Mutating a minibinder against an EfeO-type cupredoxin-like protein

The target, an EfeO-type cupredoxin-like domain-containing protein from Chloroflexota: MRKNLAWLAVASLLSVACFNAEARTVPAPEEIDVSQASASAIHISAKGYQFDLPASSAKAGTIDFVVHNDSLNEHEFVIVPYEGDRYGMPIGEIEPFGGGETKALRVQLQPGSYRFVCLVISVVNGTPKSDMSRGMNAAFEVTR

The starting binder, 79 residues long: DDKEEEEEKRRRRKRRRILRHLLLSALDEKEGLEEIVKFLKKDLIRFLLKGDDPDDDKEEEELKAILFFLLKLEKERKQ

Co-folded model of the target and the binder:
């Protein structure tokens, strides 16, 4: 690929196209009612600007995440593949939800490395900051 | 009907995923930031110039917030 702007734009657009082609083979992620979460659900707390995880890994397959927002701020929960120091296309999300709320997400995860992130942007002392840059970026490993 | 509403929700979630991927790419790549900003500026300007009146102003405001963040990040990296 050329070394200039066209390469980066093409890579971004091709990523979108490839994502569309691959979606057919796994169940789509689904927000579910918290009461429907599996007994084996992974309970995550968003506290301040941090995801508190009970474990940093889980076995591949269908996983229910129950995310408690234990802060005063809106947060989101985004699952993104992370391999070779690169973020892939997000594969699941809980859209921003308020402090004191609990949401649940059912997702099919293949073995690999992932990150849980919140990318909500807020202004702190006149400077826009992402929740990710404030600490909301947690590593999670999925094993066979 | 319910099928049309569900299809629109699916399209909206897809757009959100793309936006998050671009934002993550910008945070991860120091030399790609200007191009991502340029692309998103075109997207926003083209959207506004069409005179479309989208039902979900939240998507437009989110794009503006992302652009504001990326513009500040770009300025910081050039210093």
């Amino acid at each position: 690929m050329r070394k200039n702007l066209a390469w980066l734009a093409v890579a971004s657009l091709l990523s979108v196209a490839c994502f569309n082609a691959e979606a057919r083979t796994v169940p789509a992620p689904e927000e579910i009612d918290v009461s429907q979460a599996s007994a084996s659900a992974i309970h995550i707390s968003a506290k301040g600007y941090q995801f508190d995880l009970p474990a940093s890994s889980a076995k591949a397959g269908t996983i229910d995440f129950v995310v408690h927002n234990d802060s005063l701020n809106e947060h989101e929960f985004v699952i993104v593949p992370y391999e070779g120091d690169r973020y892939g296309m997000p594969i699941g999300e809980i859209e921003p939800f308020g402090g004191g709320e609990t949401k649940a997400l059912r997702v099919q995860l293949q073995p690999g490395s992932y990150r849980f992130v919140c990318l909500v942007i807020s202004v702190v002392n006149g400077t826009p900051k992402s929740d990710m840059s404030r600490g909301m970026n947690a590593a999670f490993e999925v094993t066979r | 009907d319910d099928k049309e509403e569900e299809e629109e929700k699916r399209r909206r979630r897809k757009r959100r995923r793309i936006l998050r991927h671009l934002l993550l790419s910008a945070l991860d790549e120091k030399e790609g930031l200007e191009e991502i900003v340029k692309f998103l500026k075109k997207d926003l300007i083209r959207f506004l110039l069409k005179g479309d009146d989208p039902d979900d102003d939240k998507e437009e405001e989110e794009l503006k917030a992302i652009l504001f963040f990326l513009l500040k990040l770009e300025k910081e990296r050039k210093q």

The site on the target has an acidic patch (E76, E93, E95), a largely hydrophobic surface (V80, Y87 to P90, L119, M132) with R86 at its edge, and a further nonpolar stretch (I121, V123, P128). The binder starts with helix 1 across the first two and helix 3 on the third. All structures and outcomes here are computed rather than measured, with each effect judged by comparing predicted interfaces. Mutations are always in the binder, and each round is compared with the parent sequence, meaning the best design so far.

1. Given H21I, D28K and K72F, binding is expected to be greatly diminished. In the parent, H21 rests on target G88, M89 and P90, D28 forms a salt bridge with target R86, and K72 lies against target P128. The variant has no reliable binding pose. Putting a lysine opposite an arginine plausibly turns attraction into repulsion, but any of the three mutations could be responsible.

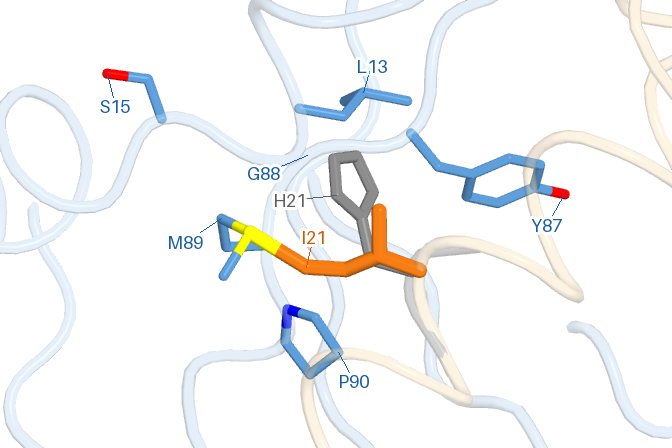
H21I beside target Y87, G88, M89 and P90, with the old side chain gray, the new one orange and target residues blue. Here and below, any dashes link polar atoms that lie close in one sampled model; some don't hold up in repeat predictions, and the text doesn't count them.

2. For R16Y, L24I and K38Q, the predicted verdict is strongly unfavorable, and the binder cannot be placed with confidence. Binder R16 pairs with target E76, E93 and E95, salt bridges that tyrosine cannot make. Binder L24 sits among target V80, Y87, L119 and M132, where isoleucine's different branching may fit poorly. K38, on binder helix 2, has no stable contact to lose.

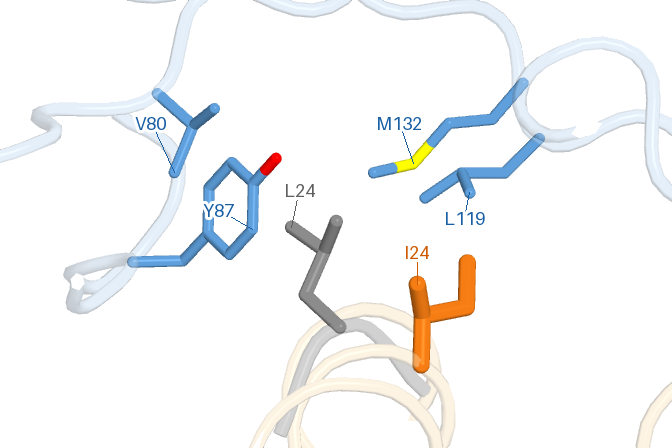
L24I laid onto the parent's pose, with target V80, Y87, L119 and M132.

3. The binder carrying R20K and E29G is predicted to outperform the parent. K20 keeps the arginine's salt bridge to target E76 and its packing on target L119. In the binder loop, G29 gives up a salt bridge to target R86, while neighboring K30 gains a hydrogen bond to the backbone of target D85. Binder K58 also picks up target E74. Glycine may let the loop settle differently, though neither mutation is tested alone. Both carry forward.

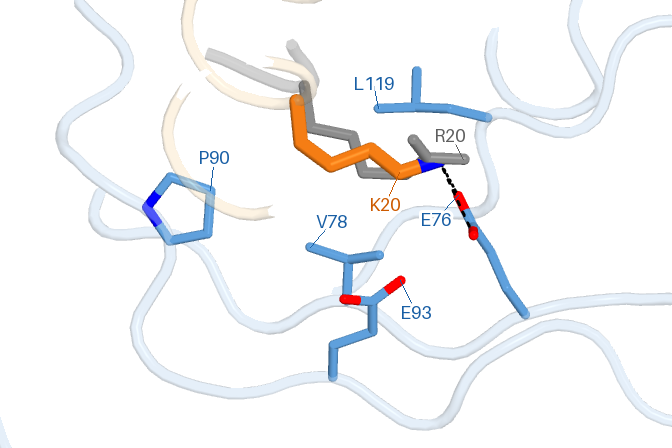
R20K with target E76, V78, P90, E93 and L119.

4. K20H, H21Y and L23I together have little effect on predicted binding. H20 swaps the salt bridge to target E76 for a hydrogen bond and lies against target E93 and L119. Y21 still covers target G88 to P90 but loses the hydrogen bond to the target Y87 backbone, and I23 only grazes target L119, where leucine packs. Gains and losses may cancel, and the parent stays.

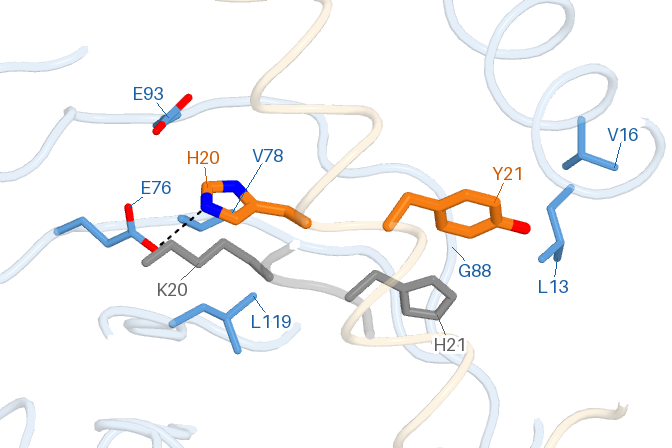
H21Y and K20H with target E76, G88, E93 and L119.

5. After V37I and E59N, the binder is expected to hold the target more loosely than the parent does. Neither position, on binder helices 2 and 3, makes a lasting target contact before or after. Elsewhere, binder A65 gains target I121, while binder R17 loses target M89 and binder K30 loses its bond to target D85. The effect seems indirect, and the contacts do not reveal how it arises.

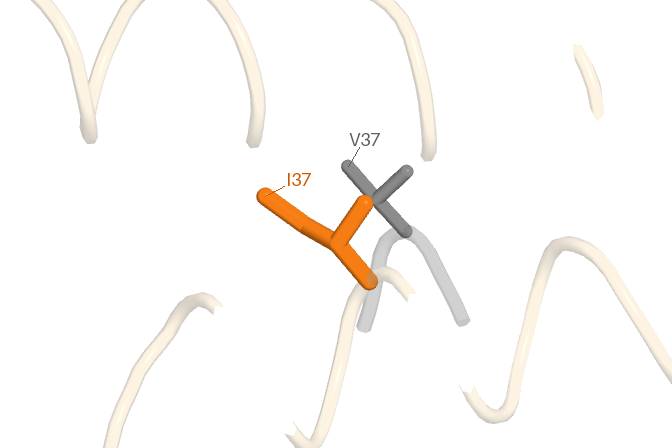
V37I, with no target residue near enough to draw.

6. With K20I, K30D and F69L, expected binding is sharply diminished, and no dependable pose emerges. Isoleucine cannot keep the salt bridge from binder K20 to target E76. Aspartate removes the long lysine from binder position 30, which bonds to the target D85 backbone and leans on target R86. Leucine shrinks the side chain covering target I121, P128 and K129. These changes cannot be separated here.

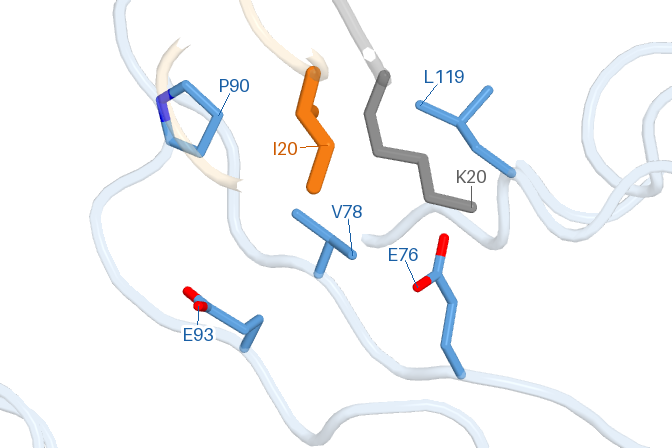
K20I with target E76, V78, P90, E93 and L119.

7. Looking at H21I, L24P and L27I, the computed verdict is heavily unfavorable, with no trustworthy placement of the binder. Proline lacks the backbone NH that a helix needs, so it probably distorts binder helix 1 just where L24 meets the target's hydrophobic surface. The ring of binder H21 also disappears from target G88 to P90, whereas binder L27 only brushes the target to begin with.

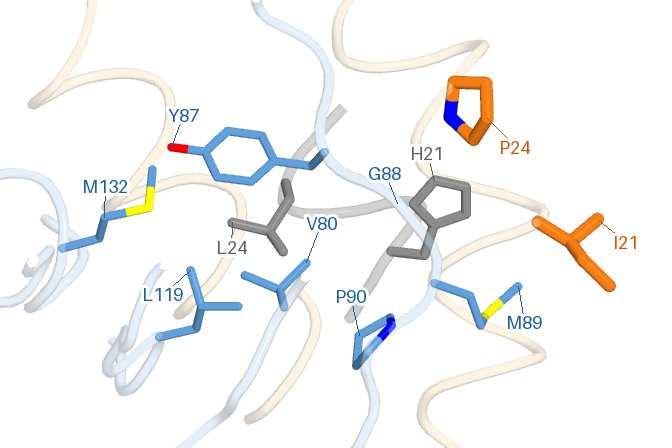
H21I and L24P laid onto the parent's pose, with target V80, Y87, M89, L119 and M132.

8. The variant with R12K, K20E and D28Y is predicted to fall far short of the parent and finds no convincing pose. In the parent, R12 pairs with target E95, K20 pairs with target E76, and D28 touches target Y87. The charge reversal is the natural suspect, since it would point a carboxylate into the acidic patch, but the other two mutations may contribute.

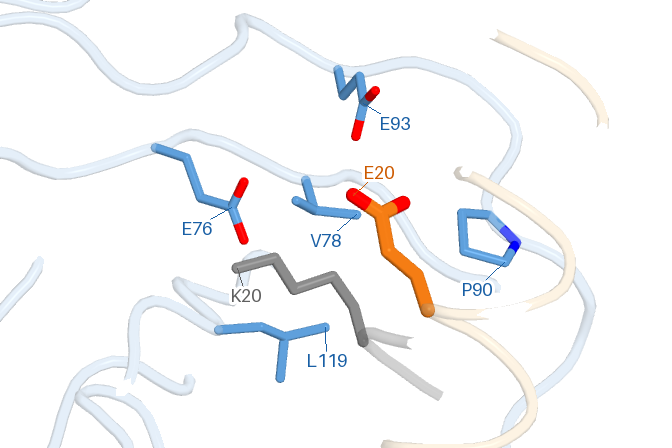
K20E with target E76, V78, P90, E93 and L119.

9. R12Y and L23W greatly weaken predicted binding and leave the pose uncertain. Tyrosine cannot replace the salt bridge from binder R12 to target E95. Binder L23 already sits against target L119, so there may be no room for a much larger tryptophan. Lost charge, crowding or both could explain the result.

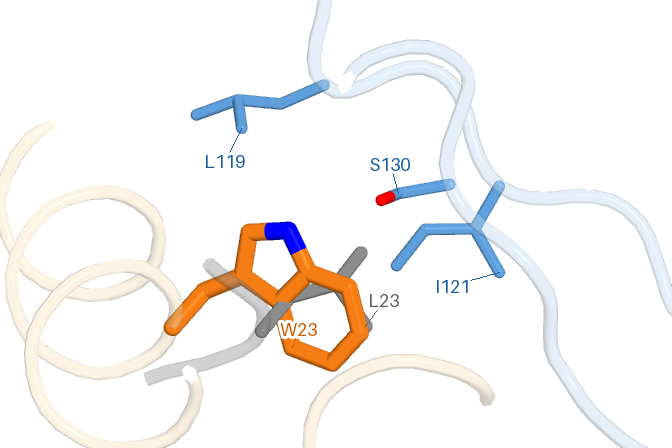
L23W with target L119, I121 and S130.

10. After E62G and F69Y, the modelled grip is looser than the parent's. G62 removes a negative charge near target E76, which should help, but glycine also tends to destabilize helices. Y69 touches target T127 and P128, giving up phenylalanine's contacts with target I121 and K129. The pose shifts, and although binder K20 gains target E93, binder R12 and R16 lose their salt bridges to target E95 and E93, respectively. Those losses may outweigh the relief.

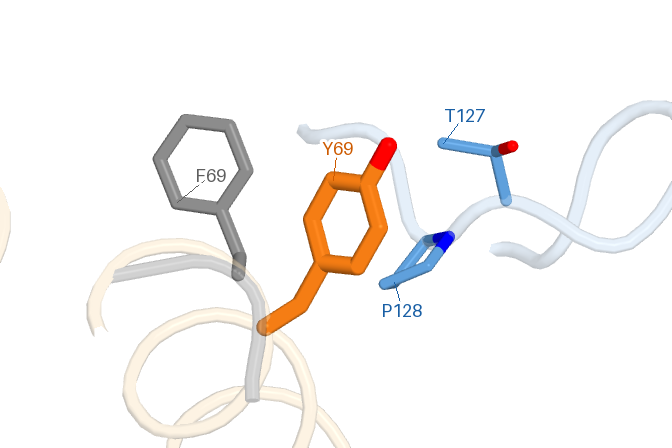
F69Y with target T127 and P128, the parent laid onto the new pose.

11. Given H21Q and L24W, much poorer binding is expected, and the binder has no well-defined position. Leucine at binder position 24 nestles among target V80, Y87, L119 and M132, a space that tryptophan may overfill. Glutamine can hydrogen bond, as histidine does, but has no ring to lay over target G88 to P90.

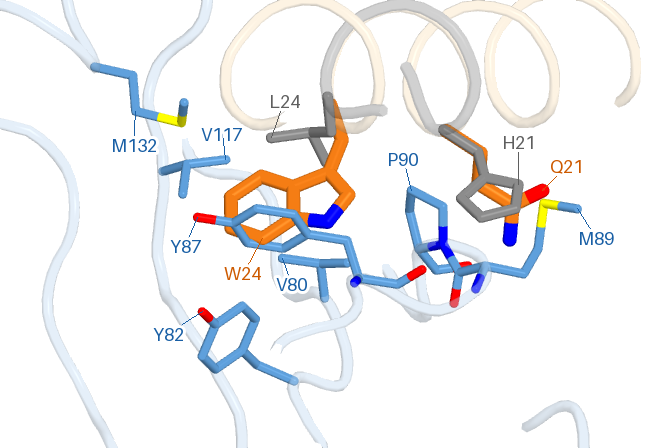
L24W and H21Q laid onto the parent's pose, with target V80, Y87, M89, P90 and M132.

12. For K20H, D56Q and F69L, the predicted verdict is favorable. H20 hydrogen bonds to target E76 in place of the salt bridge and stays on target L119. L69 keeps target I121 and P128 but drops K129, and binder position 56 has no steady contact either way. The pose shifts so that binder R17 takes over target E93 from binder R16, and binder A65 meets target I121. All three mutations carry forward, with the credit unresolved. Since leucine is acceptable here, K20I or K30D looks the likelier cause in round 6.

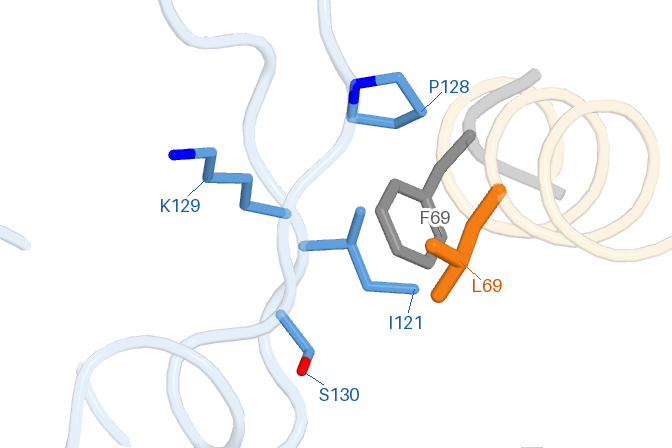
F69L with target I121, P128, K129 and S130.

13. Carrying I18L, E31Q and L69D, the binder is predicted to underperform the parent by a wide margin, with no reliable pose. Aspartate would press a charge against nonpolar target I121 and P128, where leucine sits, and shedding its water is probably costly. The other changes look milder: binder I18 touches target M89 and is replaced by another hydrophobic residue, and binder E31 has no regular partner.

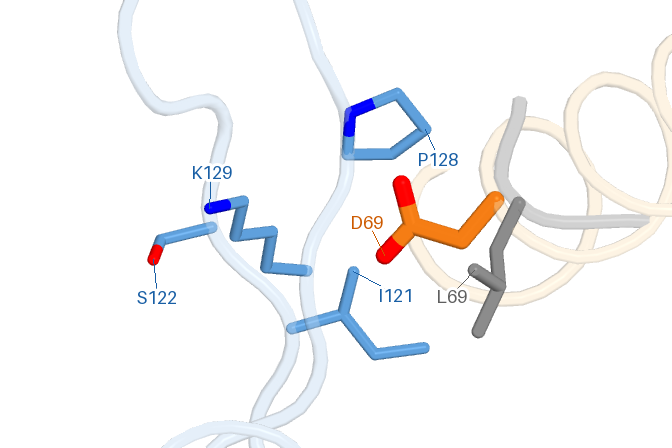
L69D laid onto the parent's pose, with target I121, S122, P128 and K129.

14. R17P and F68L weaken modelled binding. P17 still touches target P90 but loses the salt bridge to target E93, and it may strain the helix. L68 keeps target P128 but no longer reaches V123 as the larger ring does. Binder R16 regains target E93 in a shifted pose, apparently without making up the difference.

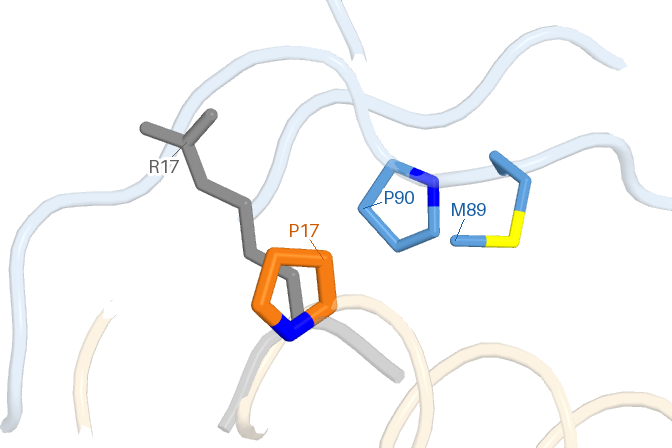
R17P with target M89 and P90, the parent laid onto the new pose.

15. After H20I, D28Y and I66W, the binder is predicted to hold on less tightly. I20 lies against target P90 and L119 but cannot hydrogen bond to target E76. Y28 adds target M132 to the existing Y87 contact, and W66 keeps target I121 while bonding to the target L119 backbone. Added contacts do not guarantee improvement, and here depriving target E76 of a polar partner may cost more than they return.

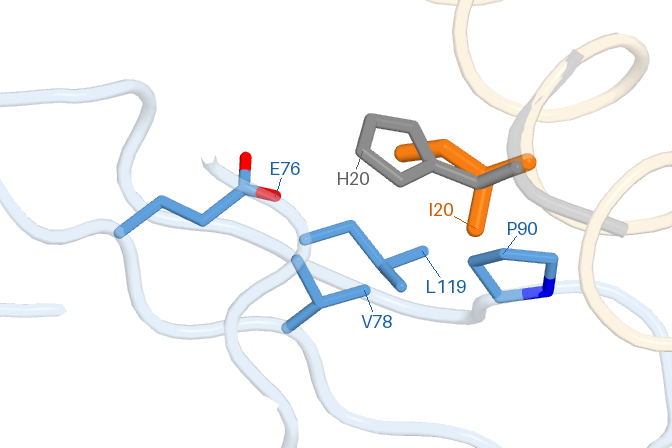
H20I with target E76, V78, P90 and L119.

16. With R17F and E35L, expected binding drops steeply and the pose is unresolved. Binder R17 both packs against target P90 and pairs with target E93, and phenylalanine could supply only the packing. E35, on binder helix 2, has no consistent target contact, which points toward R17F, although an effect of E35L on the fold remains possible.

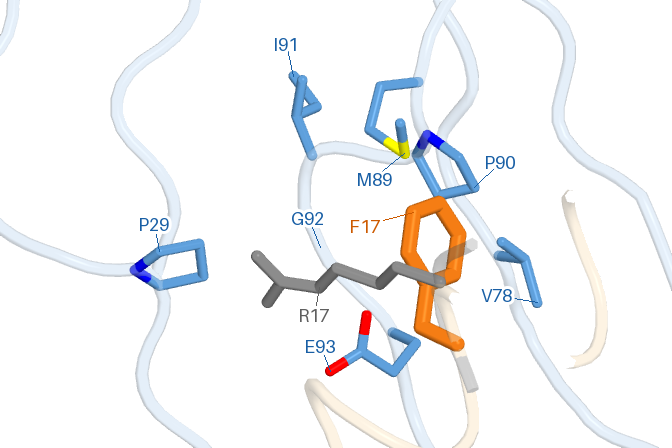
R17F laid onto the parent's pose, with target M89, P90, I91, G92 and E93.

17. Looking at R12H and R13H, the computed verdict is about neutral. H12 replaces the salt bridge to target E95 with a hydrogen bond and packing, and binder position 13 only skims the target either way. As the pose shifts, target E93 passes from binder R17 back to R16. The acidic patch remains engaged, which may explain the tie, and the parent stays.

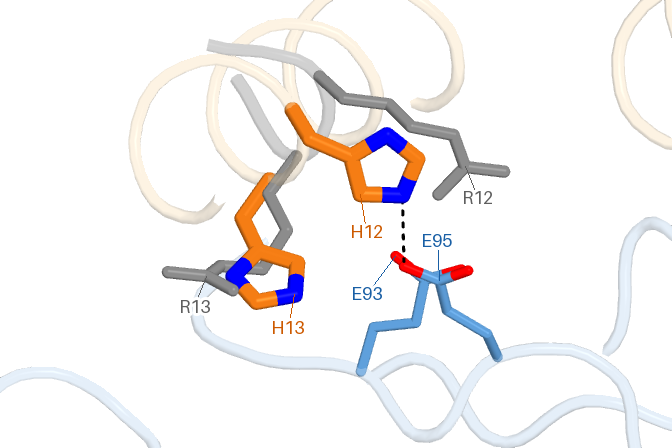
R12H and R13H with target E93 and E95.

18. The binder with R16D and E31D is predicted to do far worse than the parent and cannot be placed reliably. Binder R16 bridges to target E76 and E95, so aspartate would exchange attraction for repulsion. That seems a likelier cause than shortening binder E31, a loop residue with no stable contact in the parent.

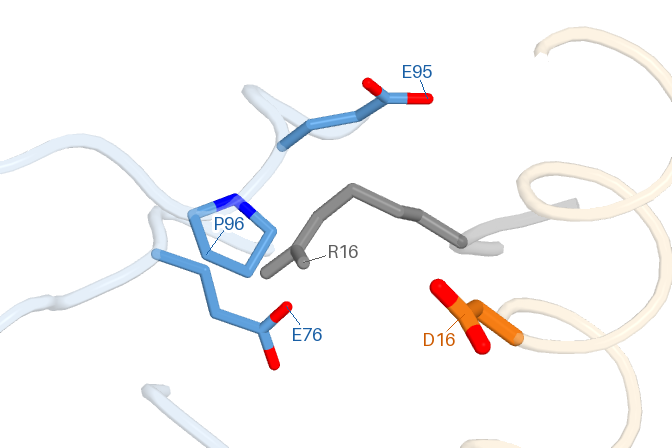
R16D with target E76, E95 and P96.

19. H21Y, F39K and A65K improve predicted binding. Y21 lies on target G88 and M89, as histidine does, without the hydrogen bond to the target Y87 backbone. K65 keeps alanine's contact with target I121, and binder position 39 has no steady contact before or after. A broader ring or extra positive charge facing an acidic site could help, but the contacts do not settle it, and H21Y is also part of the tie in round 4. All three carry forward.

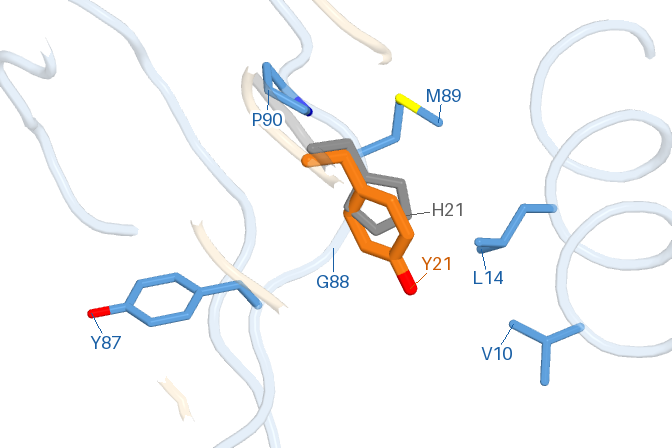
H21Y with target Y87, G88, M89 and P90.

The best design comes from round 19 and is predicted to bind far better than the start, with a confidently modelled interface. Relative to the start it carries R20H, H21Y, E29G, F39K, D56Q, A65K and F69L.

Its sequence: DDKEEEEEKRRRRKRRRILHYLLLSALDGKEGLEEIVKKLKKDLIRFLLKGDDPDQDKEEEELKKILFLLLKLEKERKQ

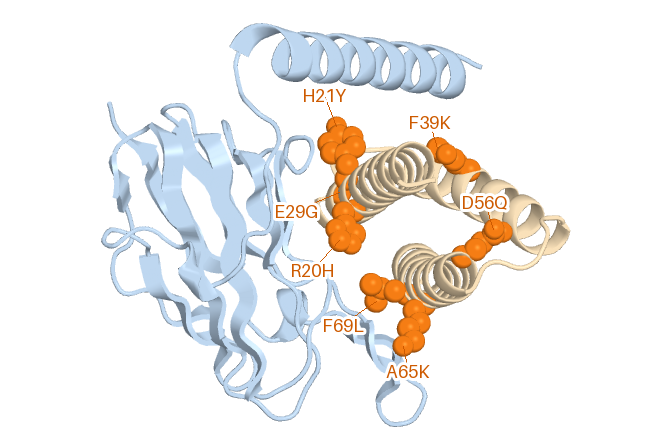
The final complex, with the target pale blue, the binder pale orange and side chains that differ from the start as orange spheres.

Because every round combines mutations, preferences at single positions are inferences. Opposite the target's acidic patch, the predictions favor arginine at binder positions 16 and 17, arginine or histidine at 12, and a hydrogen bond donor such as lysine or histidine at 20. Binder position 20 also needs to pack on target L119, which is the contact H20 retains in the final design.

On the hydrophobic surface, they favor histidine or tyrosine at binder position 21, over target G88 and M89, and leucines at binder positions 23 and 24, around target L119. In the binder loop, G29 and K30 suit the edge at target D85 and R86. On binder helix 3, the favored arrangement is I66, F68 and a nonpolar leucine or phenylalanine at 69, together covering target I121, V123 and P128.

The predictions disfavor binders with acidic residues at 16, 20, 30 or 69, proline in helix 1, tryptophan at 23 or 24, or aromatic and aliphatic replacements such as tyrosine, phenylalanine and isoleucine for the side chains that face the target's glutamates.